# Shaping an antibody against an SseB family protein

The target is an SseB family protein from Micrococcaceae, possibly a single domain of it. The site spans strands, helices and loops, where hydrophobic side chains lie alongside hydroxyl groups and acidic residues.

Target sequence: MSEQQPESTLGENPNEPFNDVERAIVDGAEGKLGNNDVLSKIVTSSLFFLTAEEVTDDSKVVQPLILQGPDEKPVLAVFTHPARVAQNFIDSAPYAVTISGGEALRQAEGLGVAINPGHPIGLVLDEENVKALKELLEEN

The binder is an antibody Fv with a heavy chain (HC) and a light chain (LC).

Starting sequences: VH: QVQLVQSGAEVKKPGASVKVSCKASGYTFTRYSMNWVRQAPGQGLEWMGDIDLKNGDTQYDKKFQGRVTMTRDTSISTAYMELSRLRSDDTAVYYCAREDPHRVTPTGFDVWGQGTTVTVSS VL: DIQMTQSPSFLSASVGDRVTITCRASQGIYNALAWYQQKPEKAPKRLIYAGDKSSSGVPSRFSGSGSGTEFTLTISSLQPEDFATYYCQQLFEYPFTFGQGTKLEIK

Computed backbone of the complex, before any changes:
Amino acid sequence: MSEQQPESTLGENPNEPFNDVERAIVDGAEGKLGNNDVLSKIVTSSLFFLTAEEVTDDSKVVQPLILQGPDEKPVLAVFTHPARVAQNFIDSAPYAVTISGGEALRQAEGLGVAINPGHPIGLVLDEENVKALKELLEEN
Amino acid sequence: QVQLVQSGAEVKKPGASVKVSCKASGYTFTRYSMNWVRQAPGQGLEWMGDIDLKNGDTQYDKKFQGRVTMTRDTSISTAYMELSRLRSDDTAVYYCAREDPHRVTPTGFDVWGQGTTVTVSS
Amino acid sequence: DIQMTQSPSFLSASVGDRVTITCRASQGIYNALAWYQQKPEKAPKRLIYAGDKSSSGVPSRFSGSGSGTEFTLTISSLQPEDFATYYCQQLFEYPFTFGQGTKLEIK
């Protein structure tokens, strides 16, 4: 029955997780994984942010894509997979820079962090959450 | 001009190894990844693996895992592919091809080497 | 591994014809697809990337379309120099597999 009732969109469903960090986010949202385990997975995962200009070893200033988050407060946009990046972001910021989730939190001075902004498989950490998580990372 | 120049044709016996070189010029070598693709006579293209030219990290197709080693020497802008324990069905043209790993949108391979013919026969 | 299936395997057409080559992925790859042209005894040349973006120096008669699992390469008005084998390649996940190729013969 289940194989004869294929969810024909499973392999093509844009909401299907692509990797382990996305699976953790989905599992957290479904109550299958605790918040600390989701955050631990994010911190240890390889994510990326976007820039308008290529970042090289010689770059002195890195200008990541910053969005207006909830209440028009700024958030650093990070992504789990290229397919999660809307085309309008690519049009203005076509370069990707790899960063761990933990380093993204450390670098987000005065910012929230949005993972996969505009996509259901994602989450937003406001500035207060980011500050609290940074302090936890430094204690450990 | 951007260019990838590969080493010359090789004739090998079964069980031997071959090491093909790919020298880059006209661009910053370490800002790209290098892919290796082979093509047996009369057949299609087969991706073998890639190497990040800055840090040396590799990914291999499982078909070649354990027989292929991809390396680079950044001081001379040269990538290498070594295939060991050669068999007659490894007879092919081997290409190097670069890819920009820094674009969000996958670009495919914009510059290819001229190819290196490797013939494996008794 | 994602399998890429091209159709047709062979195509014969006249100068001036509109030609369409299709490529189907065994799972969704969003727009992570490139098209290559290969002439006999030559290295492949990239024509299209990201499903629909033209490489520098590629004549405007070549265009790509599609997303997900179905992609097409179109040559709007076939020229004698377009005799070649055409390959698609997915770049969504390792290994970055190619289609089996489409050999285009000019009548």
């Amino acid at each position: 029955m289940s194989e004869q009732q294929p969810e024909s969109t499973l392999g093509e469903n844009p909401n299907e997780p692509f990797n382990d960090v996305e699976r953790a986010i989905v599992d957290g949202a479904e109550g299958k994984l605790g918040n600390n385990d989701v955050l631990s997975k994010i911190v240890t995962s390889s994510l990326f942010f976007l820039t308008a200009e290529e970042v090289t070893d010689d770059s002195k200033v890195v200008q990541p894509l910053i969005l207006q988050g909830p209440d028009e407060k700024p958030v650093l946009a990070v992504f789990t997979h290229p397919a999660r990046v809307a085309q309008n972001f690519i049009d203005s910021a076509p370069y990707a820079v790899t960063i761990s989730g933990g380093e993204a939190l450390r670098q987000a001075e005065g910012l929230g962090v949005a993972i996969n902004p505009g996509h259901p498989i994602g989450l937003v950490l406001d500035e207060e959450n980011v500050k609290a998580l940074k302090e936890l990372l430094e204690e450990n | 001009q951007v260019q990838l120049v590969q080493s010359g044709a090789e004739v090998k016996k079964p069980g031997a190894s071959v090491k093909v070189s790919c020298k880059a010029s006209g661009y910053t070598f370490t800002r790209y990844s290098m892919n290796w693709v082979r093509q047996a006579p009369g057949q299609g293209l087969e991706w073998m693996g890639d190497i990040d030219l800055k840090n040396g990290d590799t990914q291999y197709d499982k078909k070649f895992q354990g027989r292929v080693t991809m390396t680079r020497d950044t001081s001379i802008s040269t990538a290498y592919m070594e295939l060991s324990r050669l068999r007659s069905d490894d007879t092919a043209v081997y290409y190097c091809a670069r890819e920009d790993p820094h674009r969000v949108t996958p670009t495919g391979f914009d510059v290819w080497g001229q190819g290196t013919t490797v013939t494996v026969s008794s | 591994d994602i399998q890429m299936t091209q159709s047709p395997s062979f195509l014969s057409a006249s100068v001036g014809d509109r030609v369409t080559i299709t490529c189907r992925a065994s799972q969704g790859i969003y727009n992570a697809l490139a098209w290559y042209q290969q002439k006999p005894e030559k290295a492949p040349k990239r024509l299209i990337y990201a499903g629909d973006k033209s490489s520098s120096g590629v004549p405007s008669r070549f265009s790509g379309s599609g997303s997900g699992t179905e992609f097409t390469l179109t040559i709007s008005s076939l020229q004698p120099e377009d005799f070649a084998t055409y390959y698609c390649q997915q770049l969504f996940e390792y290994p970055f597999t190619f289609g089996q190729g489409t050999k285009l013969e000019i009548k």

Every structure and outcome here comes from computational prediction of the interface, not from measurement. Numbering runs sequentially along each chain and follows no antibody scheme. Binder residues carry HC or LC, and all others belong to the target.

At the start, HC Val104 in CDR-H3 nestles among the target's Leu50, Pro82, Val85, Ile90, Pro94, Tyr95 and Ala96. Beside it, HC His102 pairs its backbone with Ala96, and HC Arg103 lies against Tyr95. HC Lys54 forms a salt bridge with target Asp57, while LC Tyr30 meets Ala83 and LC Phe92 meets Phe18 and His81.

## 1. HC position 104

What happens on mutating HC valine 104 to tyrosine? The mutation is predicted to diminish binding greatly. Valine fits among several hydrophobic residues and makes a backbone hydrogen bond to Pro94, whereas the tyrosine design cannot be placed reliably. The ring may simply be too large for that space.

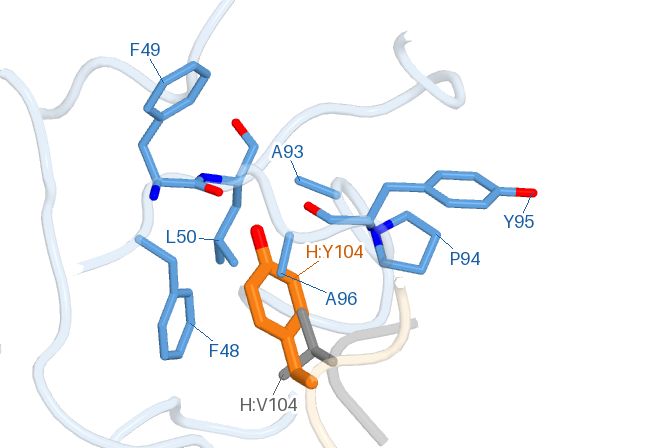
HC valine 104 to tyrosine is overlaid on the earlier pose near Leu50, Pro94 and Tyr95, with the old side chain gray, the new one orange and target residues blue. Dashes in these pictures mark polar contacts in a single prediction; only those that persist from model to model count as bonds in the text.

## 2. HC position 101 and LC position 93

How does HC proline 101 to leucine fare alongside LC glutamate 93 to tyrosine? Predicted binding diminishes sharply. Neither original residue, in CDR-H3 and CDR-L3 respectively, has a steady target partner, yet the new design has no dependable pose. The contacts do not explain the loss or single out either mutation.

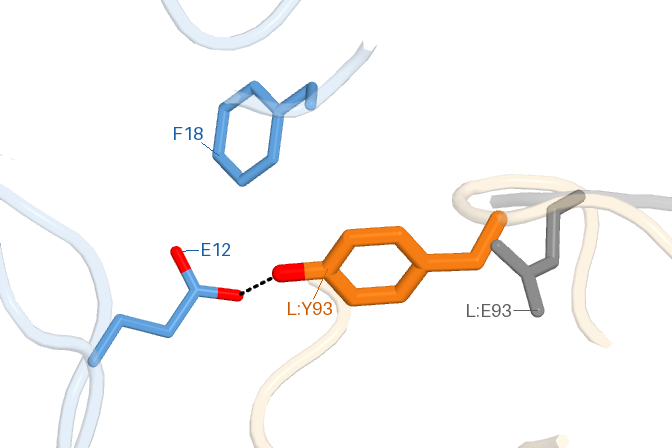
LC glutamate 93 to tyrosine appears with Glu12 and Phe18.

## 3. HC position 104 and LC position 30

What about HC valine 104 to threonine with LC tyrosine 30 to arginine? Together they are predicted to diminish binding severely, and the antibody's placement becomes uncertain. Threonine keeps valine's shape but brings a hydroxyl to hydrophobic surroundings, while arginine puts a charge where a ring rested on Ala83. Either could be costly.

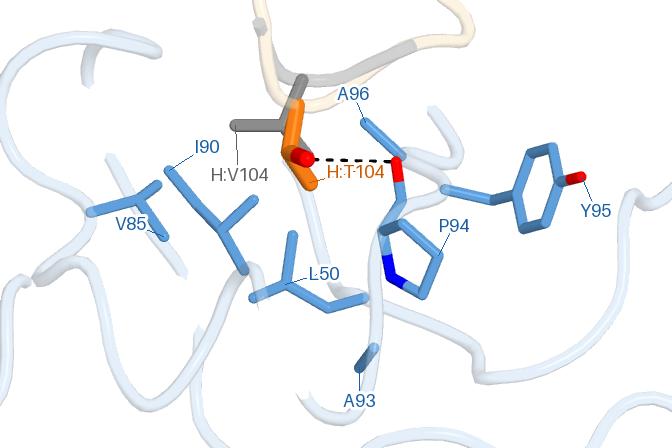
HC valine 104 to threonine is shown among Leu50, Val85 and Ile90.

## 4. HC position 104

How does the interface respond to HC valine 104 to proline? This mutation is predicted to diminish binding. Proline still meets Leu50, Ile90 and Pro94, but loses Pro82, Val85, Tyr95 and Ala96, along with the backbone hydrogen bond. The pose shifts and LC Tyr30 reaches His81, apparently without making up for the poorer hydrophobic fit.

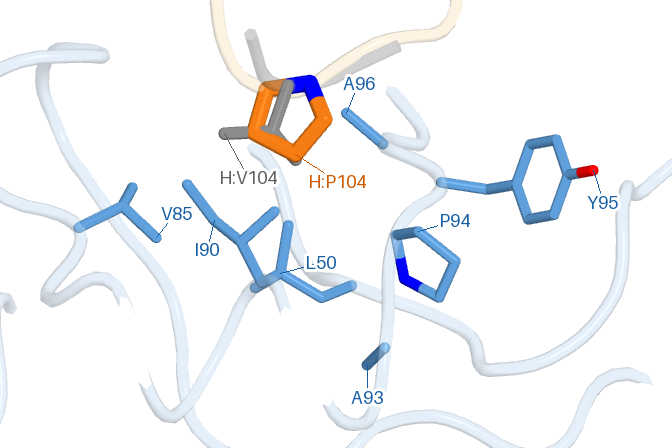
HC valine 104 to proline is drawn with Leu50, Ile90 and Pro94.

## 5. HC position 102 and LC position 30

What follows from HC histidine 102 to asparagine plus LC tyrosine 30 to phenylalanine? Modelled binding is greatly diminished. The original residues supply the backbone bond to Ala96 and the packing against Ala83. Both replacements could in principle do the same, but no trustworthy pose emerges, so the cause stays open.

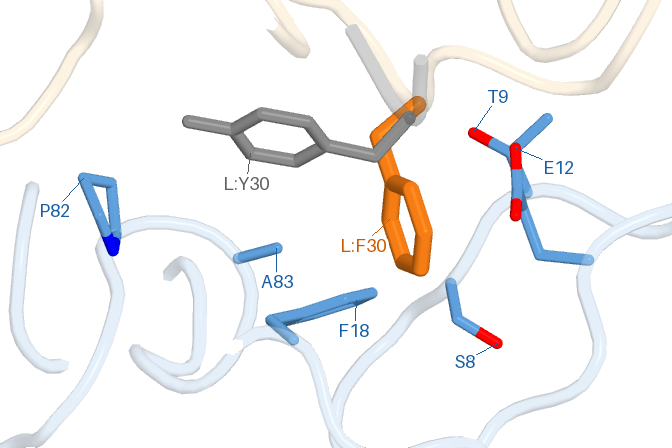
LC tyrosine 30 to phenylalanine appears with Phe18, Pro82 and Ala83.

## 6. HC position 31 and LC position 30

Where does HC arginine 31 to tyrosine lead when paired with LC tyrosine 30 to glycine? The pair is predicted to diminish binding. In CDR-H1, arginine only grazes Glu54, and tyrosine brushes Glu54, Val55 and Thr56 just as lightly. Glycine gives up the Ala83 contact. The pose also shifts, bringing HC Asp100 near Glu54, where the like charges may repel.

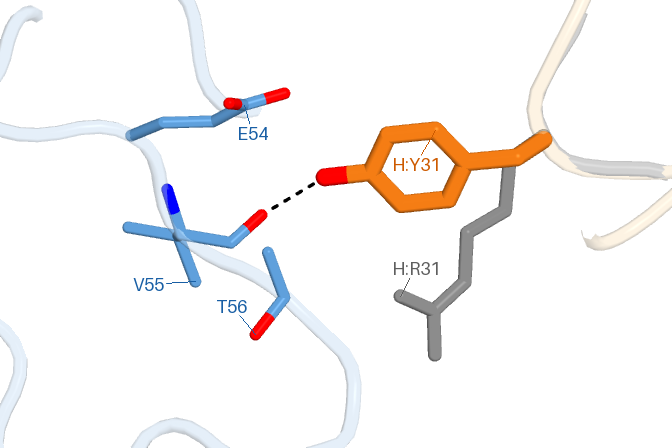
HC arginine 31 to tyrosine is shown near Glu54, Val55 and Thr56, with the old binder overlaid on the new pose.

## 7. HC positions 31 and 103

And if HC arginine 31 to tyrosine comes with HC arginine 103 to lysine? This design is predicted to diminish binding steeply, leaving the starting antibody as the best design so far. HC Arg31 has little target contact, but HC Arg103 both rests on Tyr95 and hydrogen-bonds to it. Lysine lacks arginine's flat guanidinium group, which might matter, though with two mutations and no reliable pose the blame cannot be assigned.

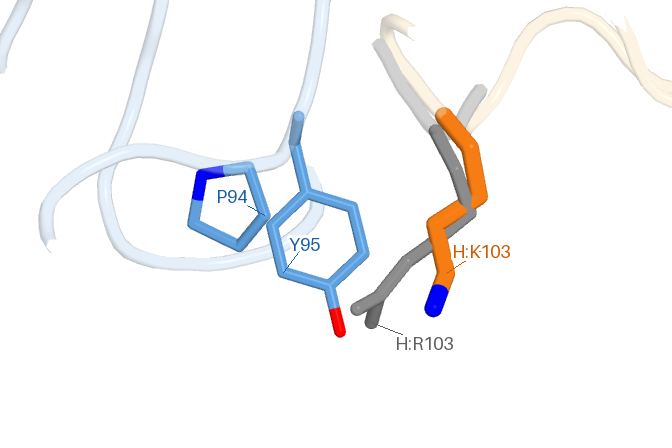
HC arginine 103 to lysine appears beside Pro94 and Tyr95.

## 8. HC positions 101 and 102

What comes of HC proline 101 to leucine with HC histidine 102 to glycine? They are predicted to boost binding, and both carry forward. Leucine lightly reaches Ala96 and Thr98, where proline had no steady contact. Glycine keeps the bond to Ala96, which needs only backbone atoms.

The pose shifts, setting HC Pro106 against Pro82 and breaking the salt bridge from HC Lys54 to target Asp57. Removing a proline and adding a glycine may let CDR-H3 settle differently, but the credit belongs to the pair.

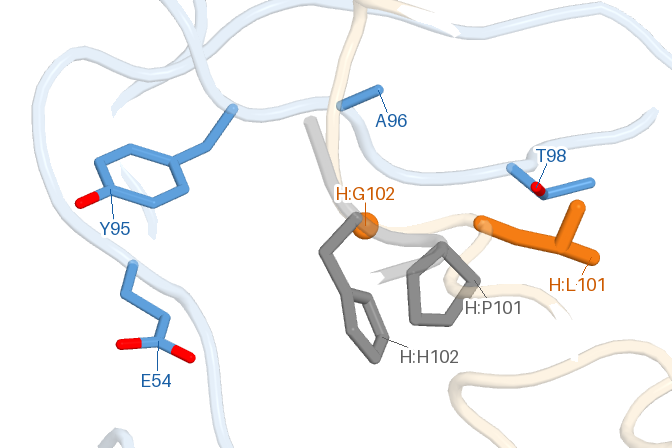
HC proline 101 to leucine and HC histidine 102 to glycine are shown with Tyr95, Ala96 and Thr98.

## 9. HC position 52

What does HC aspartate 52 to asparagine do? It is predicted to boost binding and joins the best design so far. Aspartate skims Ser46 and Thr98, and asparagine skims only Thr98, but its CDR-H2 neighbours gain hydrogen bonds: HC Lys54 to the Thr98 backbone, and HC Asn55 and HC Asp57 to Ser46.

Removing the charge plausibly helps this loop approach the target's strands. The gain comes even though HC Arg103 loses its packing against Tyr95 and HC Val104 loses both packing and hydrogen bonding with Pro94.

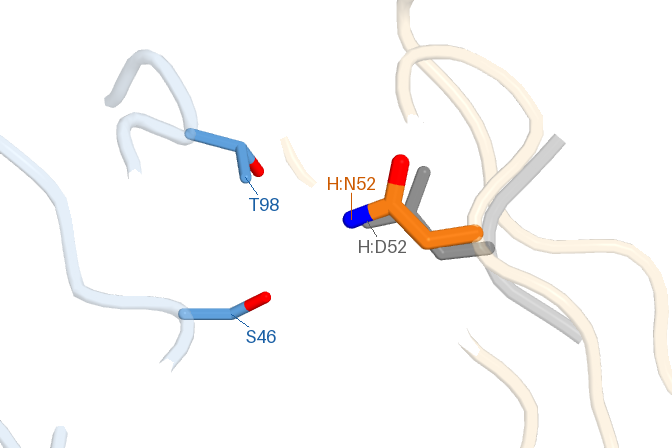
HC aspartate 52 to asparagine is drawn with Ser46 and Thr98.

## 10. HC positions 55 and 101

How do HC asparagine 55 to aspartate and HC leucine 101 to valine play out? Expected binding diminishes greatly, so neither is kept. Aspartate preserves the Ser46 bond, and valine still grazes Ala96 and Thr98. HC Pro106 leaves Pro82, while HC Arg103 regains its Tyr95 packing and HC Val104 its Pro94 bond. These exchanges hardly explain so large a loss, though added negative charge near HC Asp57 may contribute.

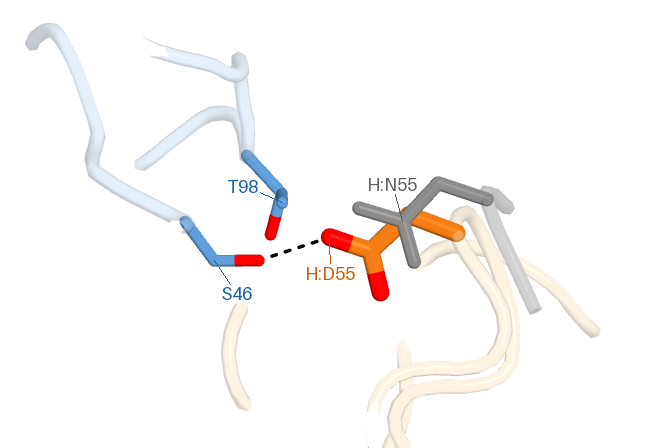
HC asparagine 55 to aspartate appears with Ser46 and Thr98.

## 11. LC position 30

What is the effect of LC tyrosine 30 to histidine? Predicted binding gets a boost, and the mutation stays. By now tyrosine lies against both Phe18 and Ala83, whereas histidine scarcely reaches Ala83. However, LC Phe92 gains packing with Ala83, and LC Glu93 with Phe18. The smaller ring in CDR-L1 may leave room for CDR-L3 to close in.

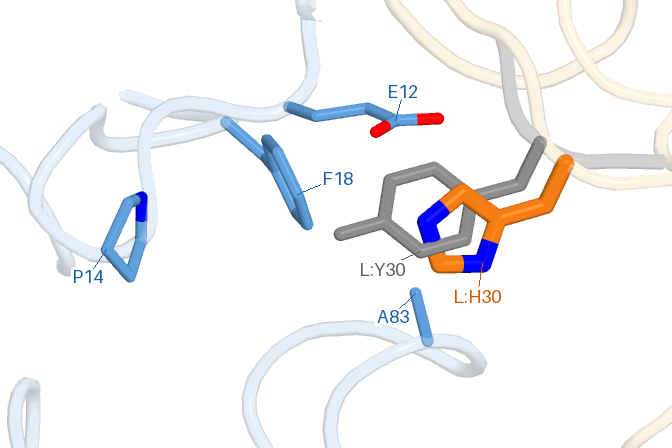
LC tyrosine 30 to histidine is shown with Pro14, Phe18 and Ala83.

## 12. LC position 93

How does LC glutamate 93 to tyrosine behave on its own? Here it is predicted to boost binding, and it carries forward. Tyrosine retains the Phe18 contact and adds a hydrogen bond to Glu16, while HC Lys54 settles against Thr98. An aromatic ring tipped with a hydroxyl seems better suited than a carboxylate to a phenylalanine with an acidic neighbour. The same mutation is part of the large loss in design 2, so its context appears to matter.

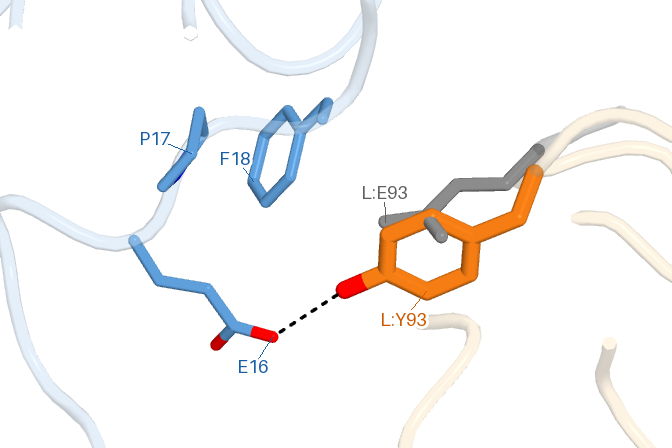
LC glutamate 93 to tyrosine appears beside Glu16, Pro17 and Phe18.

## 13. HC position 31

What would you expect from HC arginine 31 to histidine? It is predicted to diminish binding, so arginine remains. In the best design so far, arginine forms a salt bridge with Glu54. Histidine instead bonds to the Val55 backbone and leans on Thr56, and HC Lys54 loses its Thr98 packing. The new contacts seem a poor trade for charge pairing with this acidic loop.

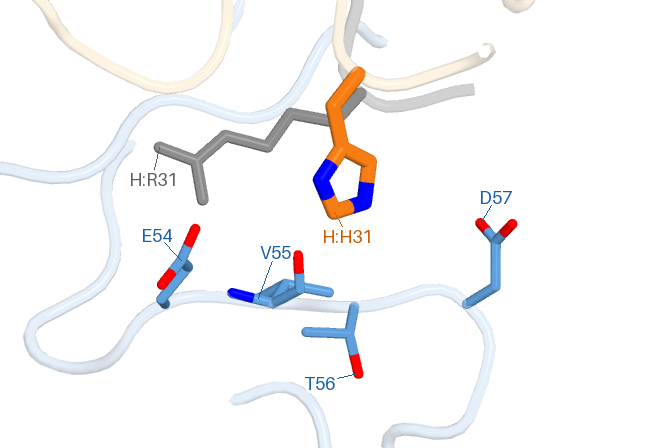
HC arginine 31 to histidine is drawn with Glu54, Val55 and Thr56.

## 14. LC position 92

What happens with LC phenylalanine 92 to histidine? Predicted binding is about unchanged, and phenylalanine is retained. Histidine keeps the packing with Phe18 and His81 and the backbone hydrogen bond to His81. It loses Ala83, and HC Arg103 slips off Tyr95, a contact it had recovered. Either ring appears able to do the main job here.

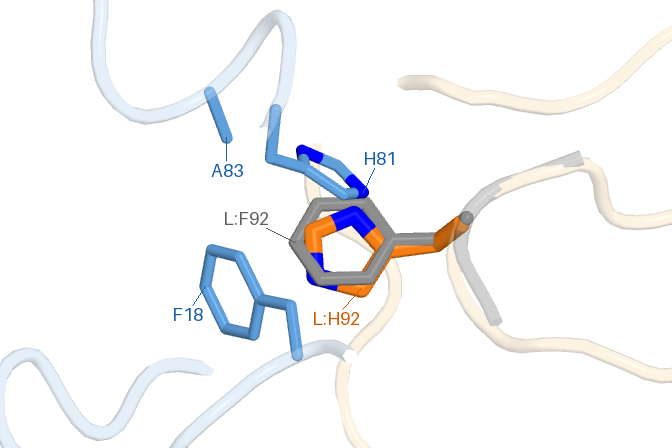
LC phenylalanine 92 to histidine is shown among Phe18, His81 and Ala83.

## 15. HC position 106

How does HC proline 106 to leucine compare? Binding is predicted to hold roughly steady, and the mutation is not adopted. Both side chains rest against Pro82, suggesting that a modest nonpolar contact suffices and extra bulk adds little.

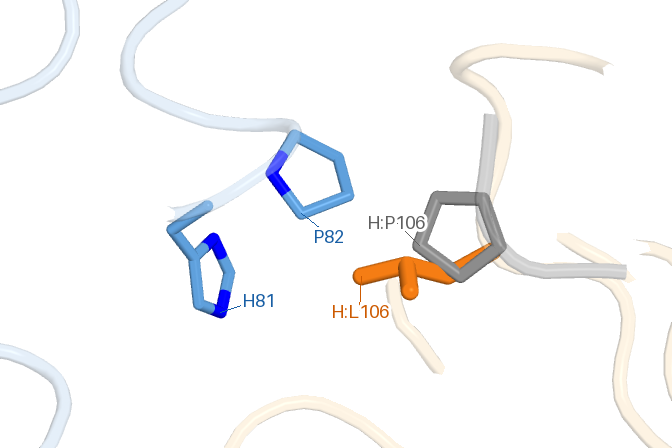
HC proline 106 to leucine appears with His81 and Pro82.

## 16. HC positions 31 and 101

What results from HC arginine 31 to serine with HC leucine 101 to valine? The combination is predicted to diminish binding and is set aside. Serine gives up the Glu54 salt bridge and merely brushes Val55. Valine still skims Ala96 but no longer Thr98, and HC Lys54 loses both its bond and its packing with Thr98. The missing salt bridge fits the lesson of design 13, although valine may share responsibility.

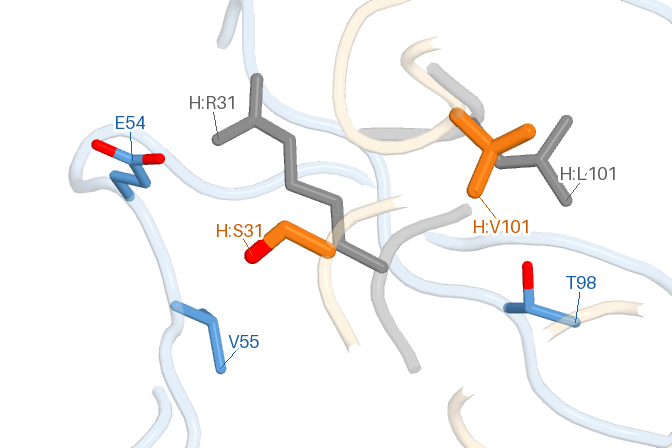
HC arginine 31 to serine and HC leucine 101 to valine are drawn with Glu54, Val55 and Thr98.

## What this target wants from a binder

The best overall is design 12, predicted to bind far better than the start. It combines HC aspartate 52 to asparagine, HC proline 101 to leucine, HC histidine 102 to glycine, LC tyrosine 30 to histidine and LC glutamate 93 to tyrosine, and its interface is modelled with confidence.

Final sequences: VH: QVQLVQSGAEVKKPGASVKVSCKASGYTFTRYSMNWVRQAPGQGLEWMGDINLKNGDTQYDKKFQGRVTMTRDTSISTAYMELSRLRSDDTAVYYCAREDLGRVTPTGFDVWGQGTTVTVSS VL: DIQMTQSPSFLSASVGDRVTITCRASQGIHNALAWYQQKPEKAPKRLIYAGDKSSSGVPSRFSGSGSGTEFTLTISSLQPEDFATYYCQQLFYYPFTFGQGTKLEIK

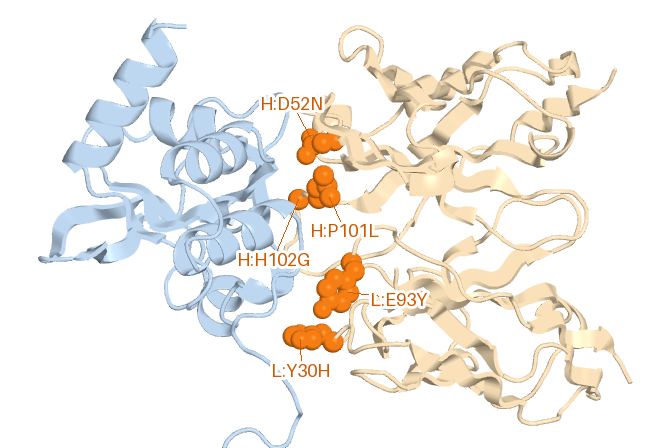
The whole final complex shows the target in pale blue, the binder in pale orange and side chains that differ from the start as orange spheres.

The predictions favor a compact hydrophobic anchor, HC Val104, against Pro82, Val85 and Ile90. Around it, HC Gly102, introduced together with HC Leu101, pairs its backbone with Ala96, and HC Arg103 lies on Tyr95. Either proline or leucine at HC position 106 can cover Pro82.

On the polar parts of the site, they favor a positive HC Arg31 opposite Glu54 and a neutral HC Asn52, which in the final model hydrogen-bonds to Thr98. HC Lys54, HC Asn55 and HC Asp57 complete the network with Thr98 and Ser46. The light chain does best with histidine at LC position 30, a ring at LC position 92 for Phe18 and His81, and LC Tyr93 spanning Phe18 and Glu16.

The predictions argue against tyrosine or proline at HC position 104, against an acid at HC position 52, and against giving up the Glu54 salt bridge. Threonine at HC position 104, aspartate at HC position 55 and valine at HC position 101 also deserve caution, though each appears only alongside another mutation.